Fitting antibody loops to a mixed aromatic and charged surface

The site on this DUF104 domain-containing protein from Candidatus Thermoplasmatota mixes aromatic rings with charged and polar side chains, on strands bordered by a proline-rich loop. A binder has to cover the greasy parts while finding partners for the polar groups it takes away from water.

The target sequence is: MLELRGIRKGIEVLVRNPDAPHQPARRAVVIRTYPSPSRWCVVRFESGDYAQVEEDQVTTMFEEYRKGRD

The starting antibody Fv is: VH: EVQLVESGGGLVQPGGSLKLSCAASGFTFSSYWMNWVRQAPGKGLEWVARINTNNRRVDTYYADSVKDRFTISRDDSKNTAYLQMNNLKTEDTAVYYCAREDFTDPSAIDYWGQGTLVTVSS VL: QTVVTQEPSLTVSPGGTVTLTCGSSTGAIDDDDEVNWVQQKPGQAPRGLIGSTSNRISGTPARFSGSLLGGKAALTLSGVQPEDEAEYYCLLEGPTDLVFGGGTKLTVL

Numbering is sequential along each chain, not by an antibody scheme. Every structure and outcome here is computed, with none measured in an experiment.

With heavy-chain R50K + light-chain P95N installed, the Fv is predicted to be a better binder than the start. Light-chain P95 rests against target Y34. Asparagine keeps that contact, reaches target S38 and W40, and hydrogen-bonds to the backbone of R39 and W40. That is the likelier source of the gain, since heavy-chain K50 has no steady contact, but neither substitution is tested alone. Both carry forward.

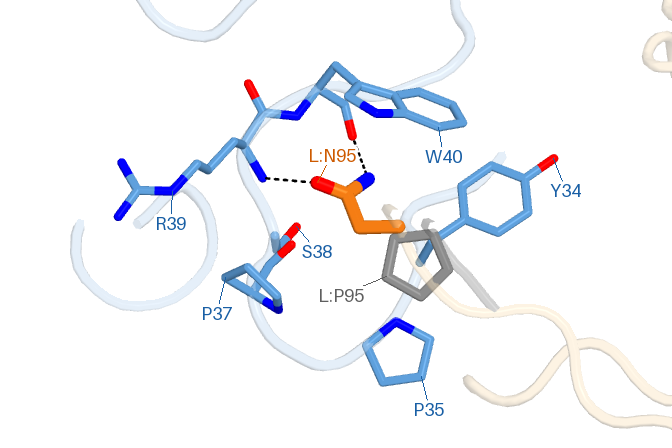
Light-chain P95N near target Y34, S38, R39 and W40, with the old side chain gray, the new one orange and target residues blue. Only one of the repeated predictions is pictured each time, with dashes for its possible hydrogen bonds; the text goes by what most predictions agree on, which may be fewer bonds.

Predicted binding after heavy-chain T104L + S107E is far worse than that of the best design so far. Heavy-chain T104 lies against target Y50 and bonds through its backbone to target R32, which heavy-chain S107 only grazes. The variant cannot be placed reliably, so the cause is unclear.

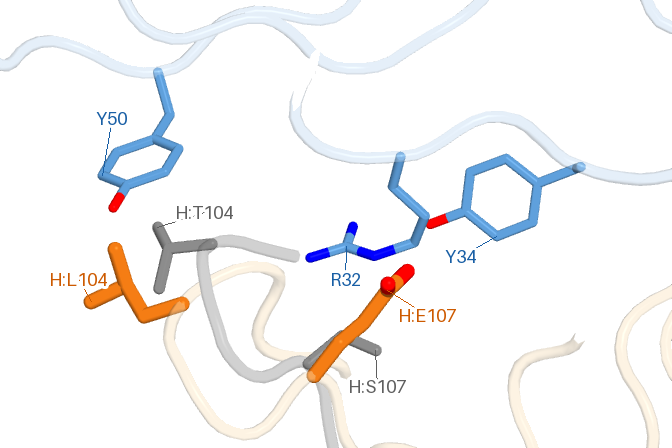
Heavy-chain T104L + S107E overlaid on the earlier pose, near target R32 and Y50.

After heavy-chain W33H + R56D + S107W, the model shows a large loss in affinity. Heavy-chain W33 covers target W40, V42 and Q52, while heavy-chain R56 pairs with target D19 and D56. A smaller ring and a reversed charge could both hurt, though no dependable structure confirms it.

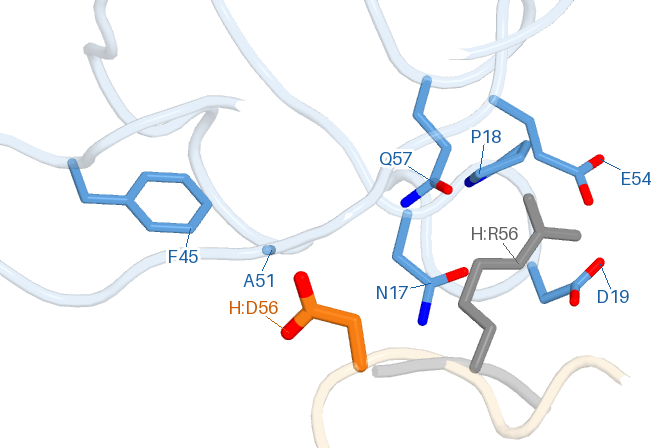
Heavy-chain R56D near target P18, D19 and Q57.

Heavy-chain N55D + light-chain E34D + G94N is expected to reduce binding sharply. Of the original residues, only light-chain E34 is firmly engaged, forming a salt bridge with target R32. The shorter aspartate may not reach, but the new geometry is uncertain.

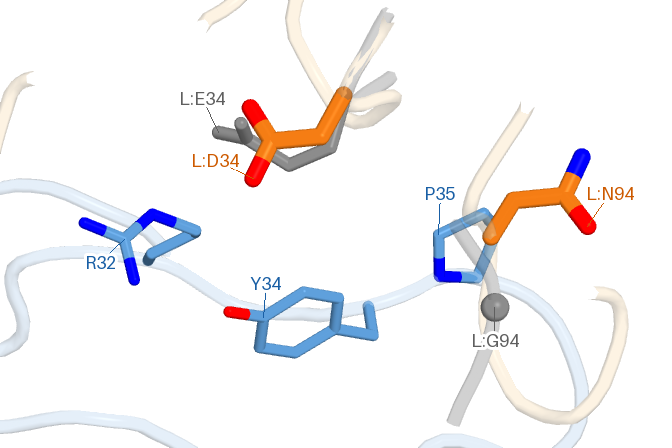
Light-chain E34D + G94N overlaid on the earlier pose, near target R32, Y34 and P35.

The light-chain G94V + N95M variant binds far more weakly in the model. Methionine touches target P35 but gives up asparagine's hydrogen bonds, and valine finds no lasting partner. Heavy-chain F103 also leaves target Y50. The target's loop backbone seems to prefer a polar neighbor.

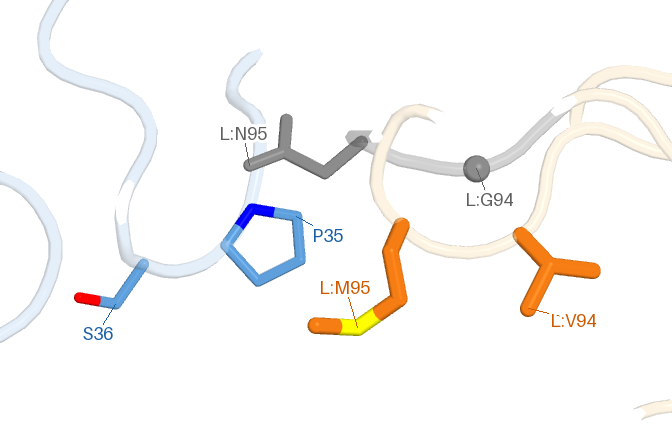
Light-chain G94V + N95M near target P35 and S36, with the old binder overlaid on the new pose.

Were the binder to take on light-chain D32Y + D33W, the predicted result would be improved binding. Two aspartates that hardly reach the target become rings that do, with tyrosine against target K9 and tryptophan against target P35. Flat rings suit lysine's hydrocarbon stem and proline's ring, which may explain the gain. Both are kept.

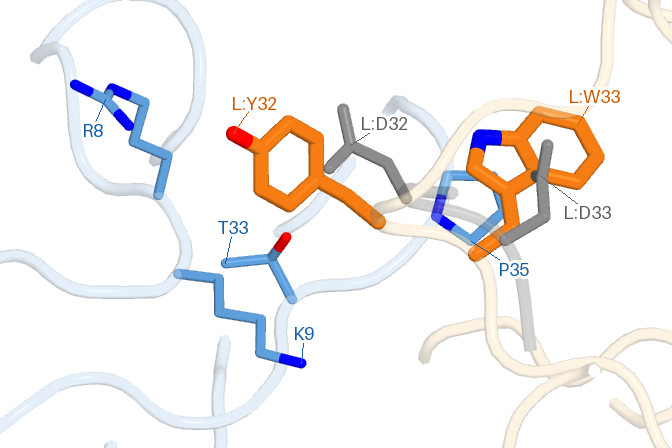
Light-chain D32Y + D33W near target K9 and P35.

With heavy-chain F103I + S107G installed, the Fv is predicted to be about equivalent to the best design so far. Isoleucine still meets target Y50. The loop loses its backbone hydrogen bonds to target R32, but heavy-chain E101 and D105 gain salt bridges to target R32 and R44, respectively, perhaps compensating. Neither substitution is kept.

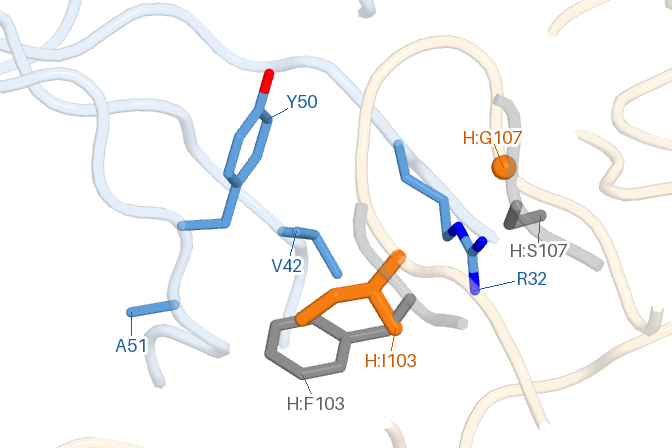
Heavy-chain F103I + S107G near target R32 and Y50.

Modelled binding after light-chain W33Y + G94R is far worse. The ring against target P35 shrinks, and a long cation replaces a glycine beside target Y34 and P35. Without a trustworthy pose, the contacts cannot say which matters.

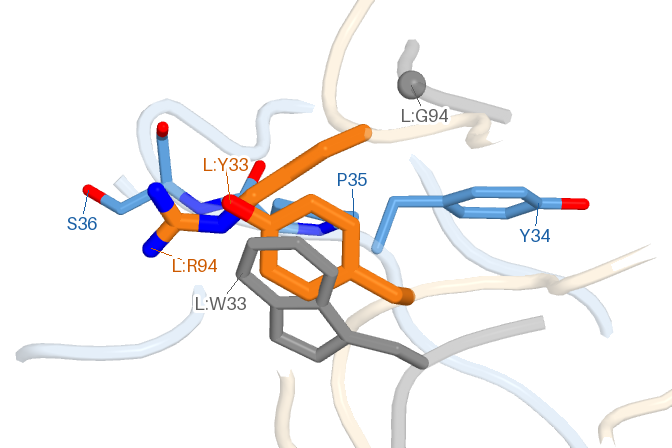
Light-chain W33Y + G94R overlaid on the earlier pose, near target Y34 and P35.

After heavy-chain N55S + F103I, a large loss in affinity is expected. Heavy-chain N55 has no stable target contact, and the same isoleucine was tolerated alongside heavy-chain S107G. No clear pose emerges, and the old contacts do not explain the difference.

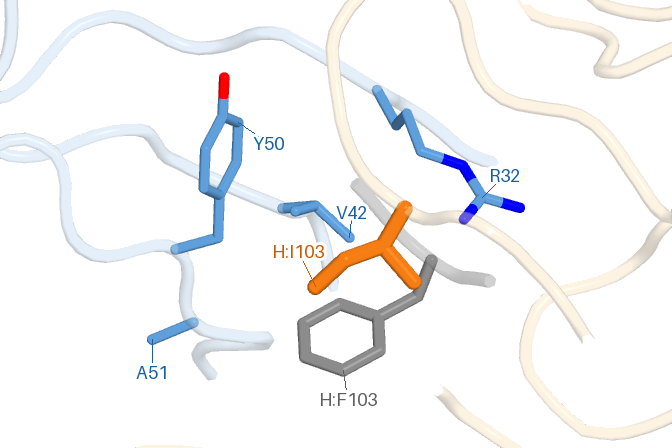
Heavy-chain F103I near target R32, Y50 and A51.

Heavy-chain N54K + light-chain G94Y greatly reduces predicted binding. The asparagine only brushes target Q52, and the glycine only brushes target Y34 and P35. There is little direct contact to lose, and the modelled complex is too uncertain to supply a reason.

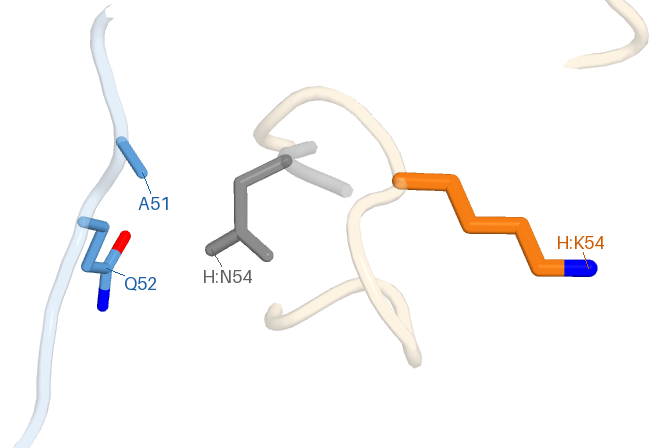
Heavy-chain N54K overlaid on the earlier pose, near target A51 and Q52.

The heavy-chain N55S + V58Y + light-chain G94Y variant is predicted to bind more strongly than the best design so far. The serine gains a hydrogen bond to target Q52, and light-chain Y94 settles against target P35. The whole pose shifts: heavy-chain W33 gains target R32 and Y34, while heavy-chain R56 leaves target P18, D19 and Q57.

Heavy-chain N55S and light-chain G94Y each appeared in a losing variant, so context seems to matter. Heavy-chain Y58 has no steady target contact, and any contribution from it is presumably indirect. All three carry forward.

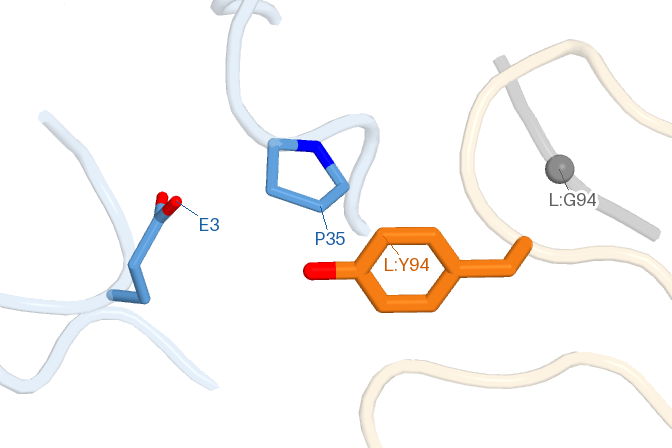
Light-chain G94Y near target E3 and P35, with the old binder overlaid on the new pose.

Adding heavy-chain S55Y + T104Y would bring a large predicted loss of binding. Heavy-chain Y55 lies against target A51 and Q52 without serine's hydrogen bond, and heavy-chain Y104 stays on target Y50. Heavy-chain T53 and D105 also lose hydrogen bonds, to target Q52 and Y50 respectively, suggesting that the added bulk disturbs a polar network.

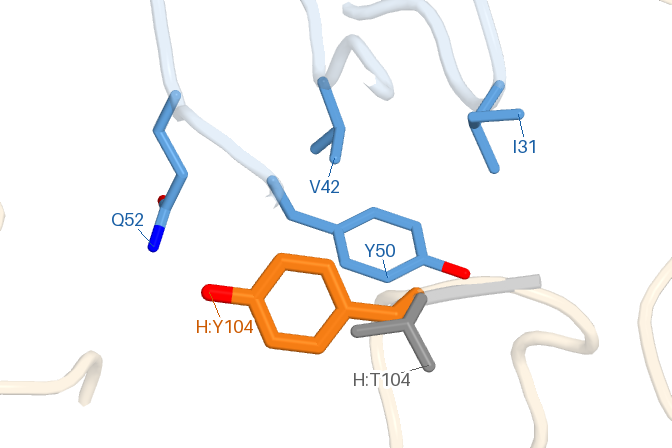
Heavy-chain T104Y near target I31, V42 and Y50.

With heavy-chain D102L + light-chain S52N installed, the Fv is modelled as a far inferior binder. The asparagine gains a hydrogen bond to target K9, while leucine, like the aspartate before it, skims target R32. The cost may lie elsewhere: heavy-chain W33 and N52 lose contacts with target Q52, and heavy-chain F103 comes off target R32.

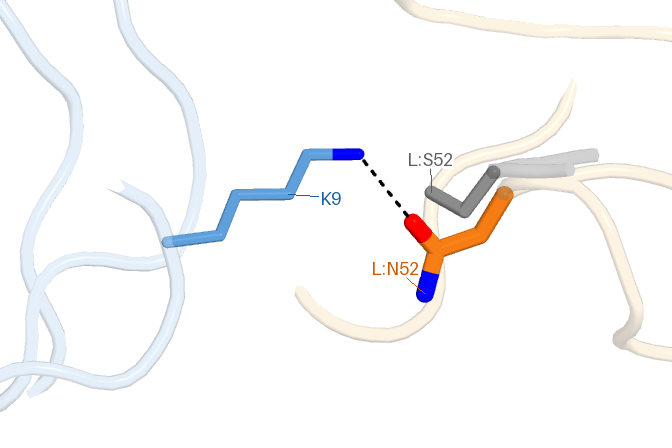
Light-chain S52N near target K9.

Computed binding after heavy-chain R56K + F103R is far worse, with no reliable pose. Heavy-chain R56 now pairs with target E54, and heavy-chain F103 sits against target R32, V42 and Q52. Replacing that ring with arginine could put like charges together, while lysine lacks arginine's broad, flat tip.

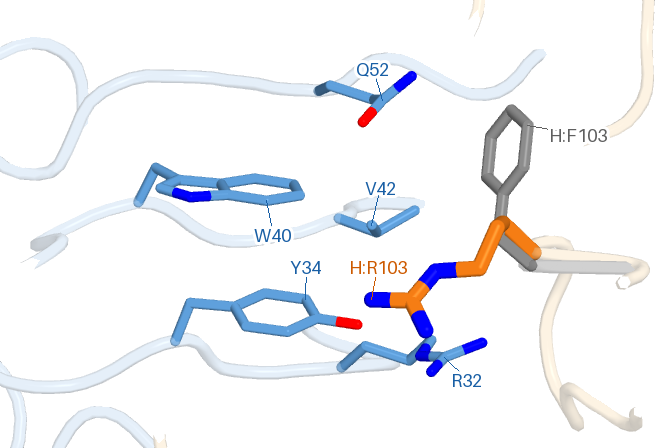
Heavy-chain F103R overlaid on the earlier pose, near target R32, V42 and Q52.

After heavy-chain F103I + light-chain N95D, the binder shows a loss in predicted affinity. Isoleucine keeps target Q52 but loses R32 and V42. Aspartate still bonds to target S38 but no longer to the backbone of P35 and S36, plausibly because its side chain lacks asparagine's hydrogen-bond donor.

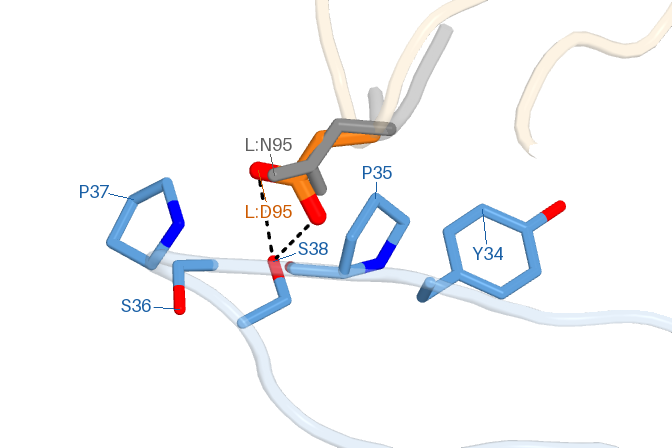
Light-chain N95D near target P35, S36 and S38.

Heavy-chain R56Y + F103Y is expected to weaken binding greatly. Tyrosine cannot reproduce arginine's salt bridge to target E54, and the second substitution adds a hydroxyl to a ring touching target V42. Either could be costly, but the model settles on no convincing arrangement.

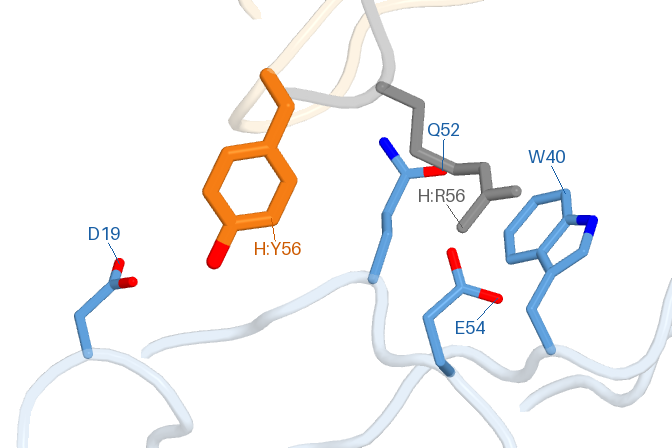
Heavy-chain R56Y overlaid on the earlier pose, near target W40, Q52 and E54.

The heavy-chain W33S + S55Q variant is predicted to bind far more weakly. Serine is unlikely to cover target R32, Y34, W40 and Q52 as tryptophan does, and glutamine may be too long to preserve the hydrogen bond to target Q52. The new pose is too doubtful to check either idea.

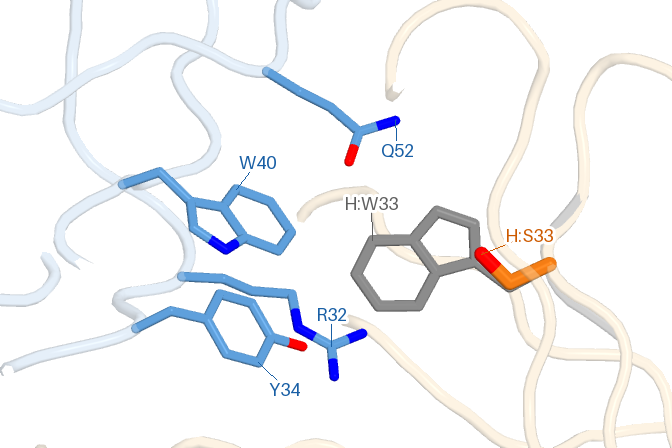
Heavy-chain W33S overlaid on the earlier pose, near target R32, Y34, W40 and Q52.

Were the binder to take on heavy-chain K50E + R56I + light-chain E34Q, the computed result would be a large loss of binding. Heavy-chain K50 sits near the like charge of target R32, so reversing it looks helpful. However, the other substitutions remove salt bridges to target E54, K9 and R32, which may outweigh any relief. The complex cannot be modelled with confidence.

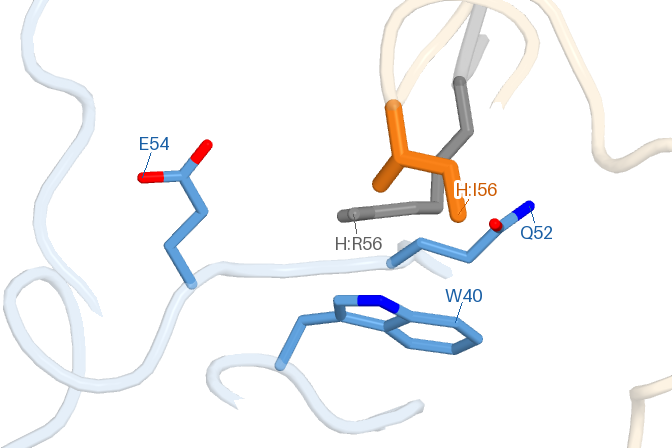
Heavy-chain R56I near target W40, Q52 and E54.

The best design overall combines heavy-chain R50K + N55S + V58Y with light-chain D32Y + D33W + G94Y + P95N. It is predicted to bind far better than the start, through a confidently modelled interface.

Its sequence is: VH: EVQLVESGGGLVQPGGSLKLSCAASGFTFSSYWMNWVRQAPGKGLEWVAKINTNSRRYDTYYADSVKDRFTISRDDSKNTAYLQMNNLKTEDTAVYYCAREDFTDPSAIDYWGQGTLVTVSS VL: QTVVTQEPSLTVSPGGTVTLTCGSSTGAIDDYWEVNWVQQKPGQAPRGLIGSTSNRISGTPARFSGSLLGGKAALTLSGVQPEDEAEYYCLLEYNTDLVFGGGTKLTVL

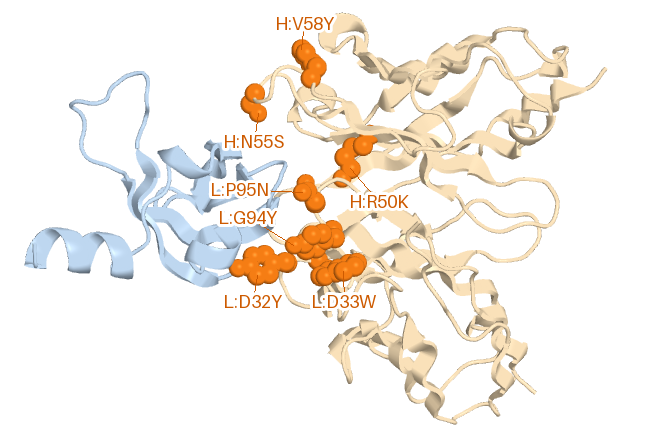
The final complex, with the target pale blue, the binder pale orange and side chains that differ from the start as orange spheres.

Over the target's strands, the predictions favor aromatic side chains at heavy-chain W33 and F103, with compact polar residues at heavy-chain N52, T53 and S55 bonding to target Q52. Opposite charges surround this core: heavy-chain E101 and light-chain E34 and E93 meet target R32, heavy-chain D105 meets target R44, and heavy-chain R56 meets target E54. Along the target's loops, they favor rings at light-chain 32, 33 and 94, the last only in a suitable combination, and an amide at light-chain 95 that can bond to backbone.

The predictions disfavor variants that shrink heavy-chain W33, remove those salt bridges or trade hydrogen bonds for bulk. Because every substitution was tried with others, these preferences are best applied as combinations.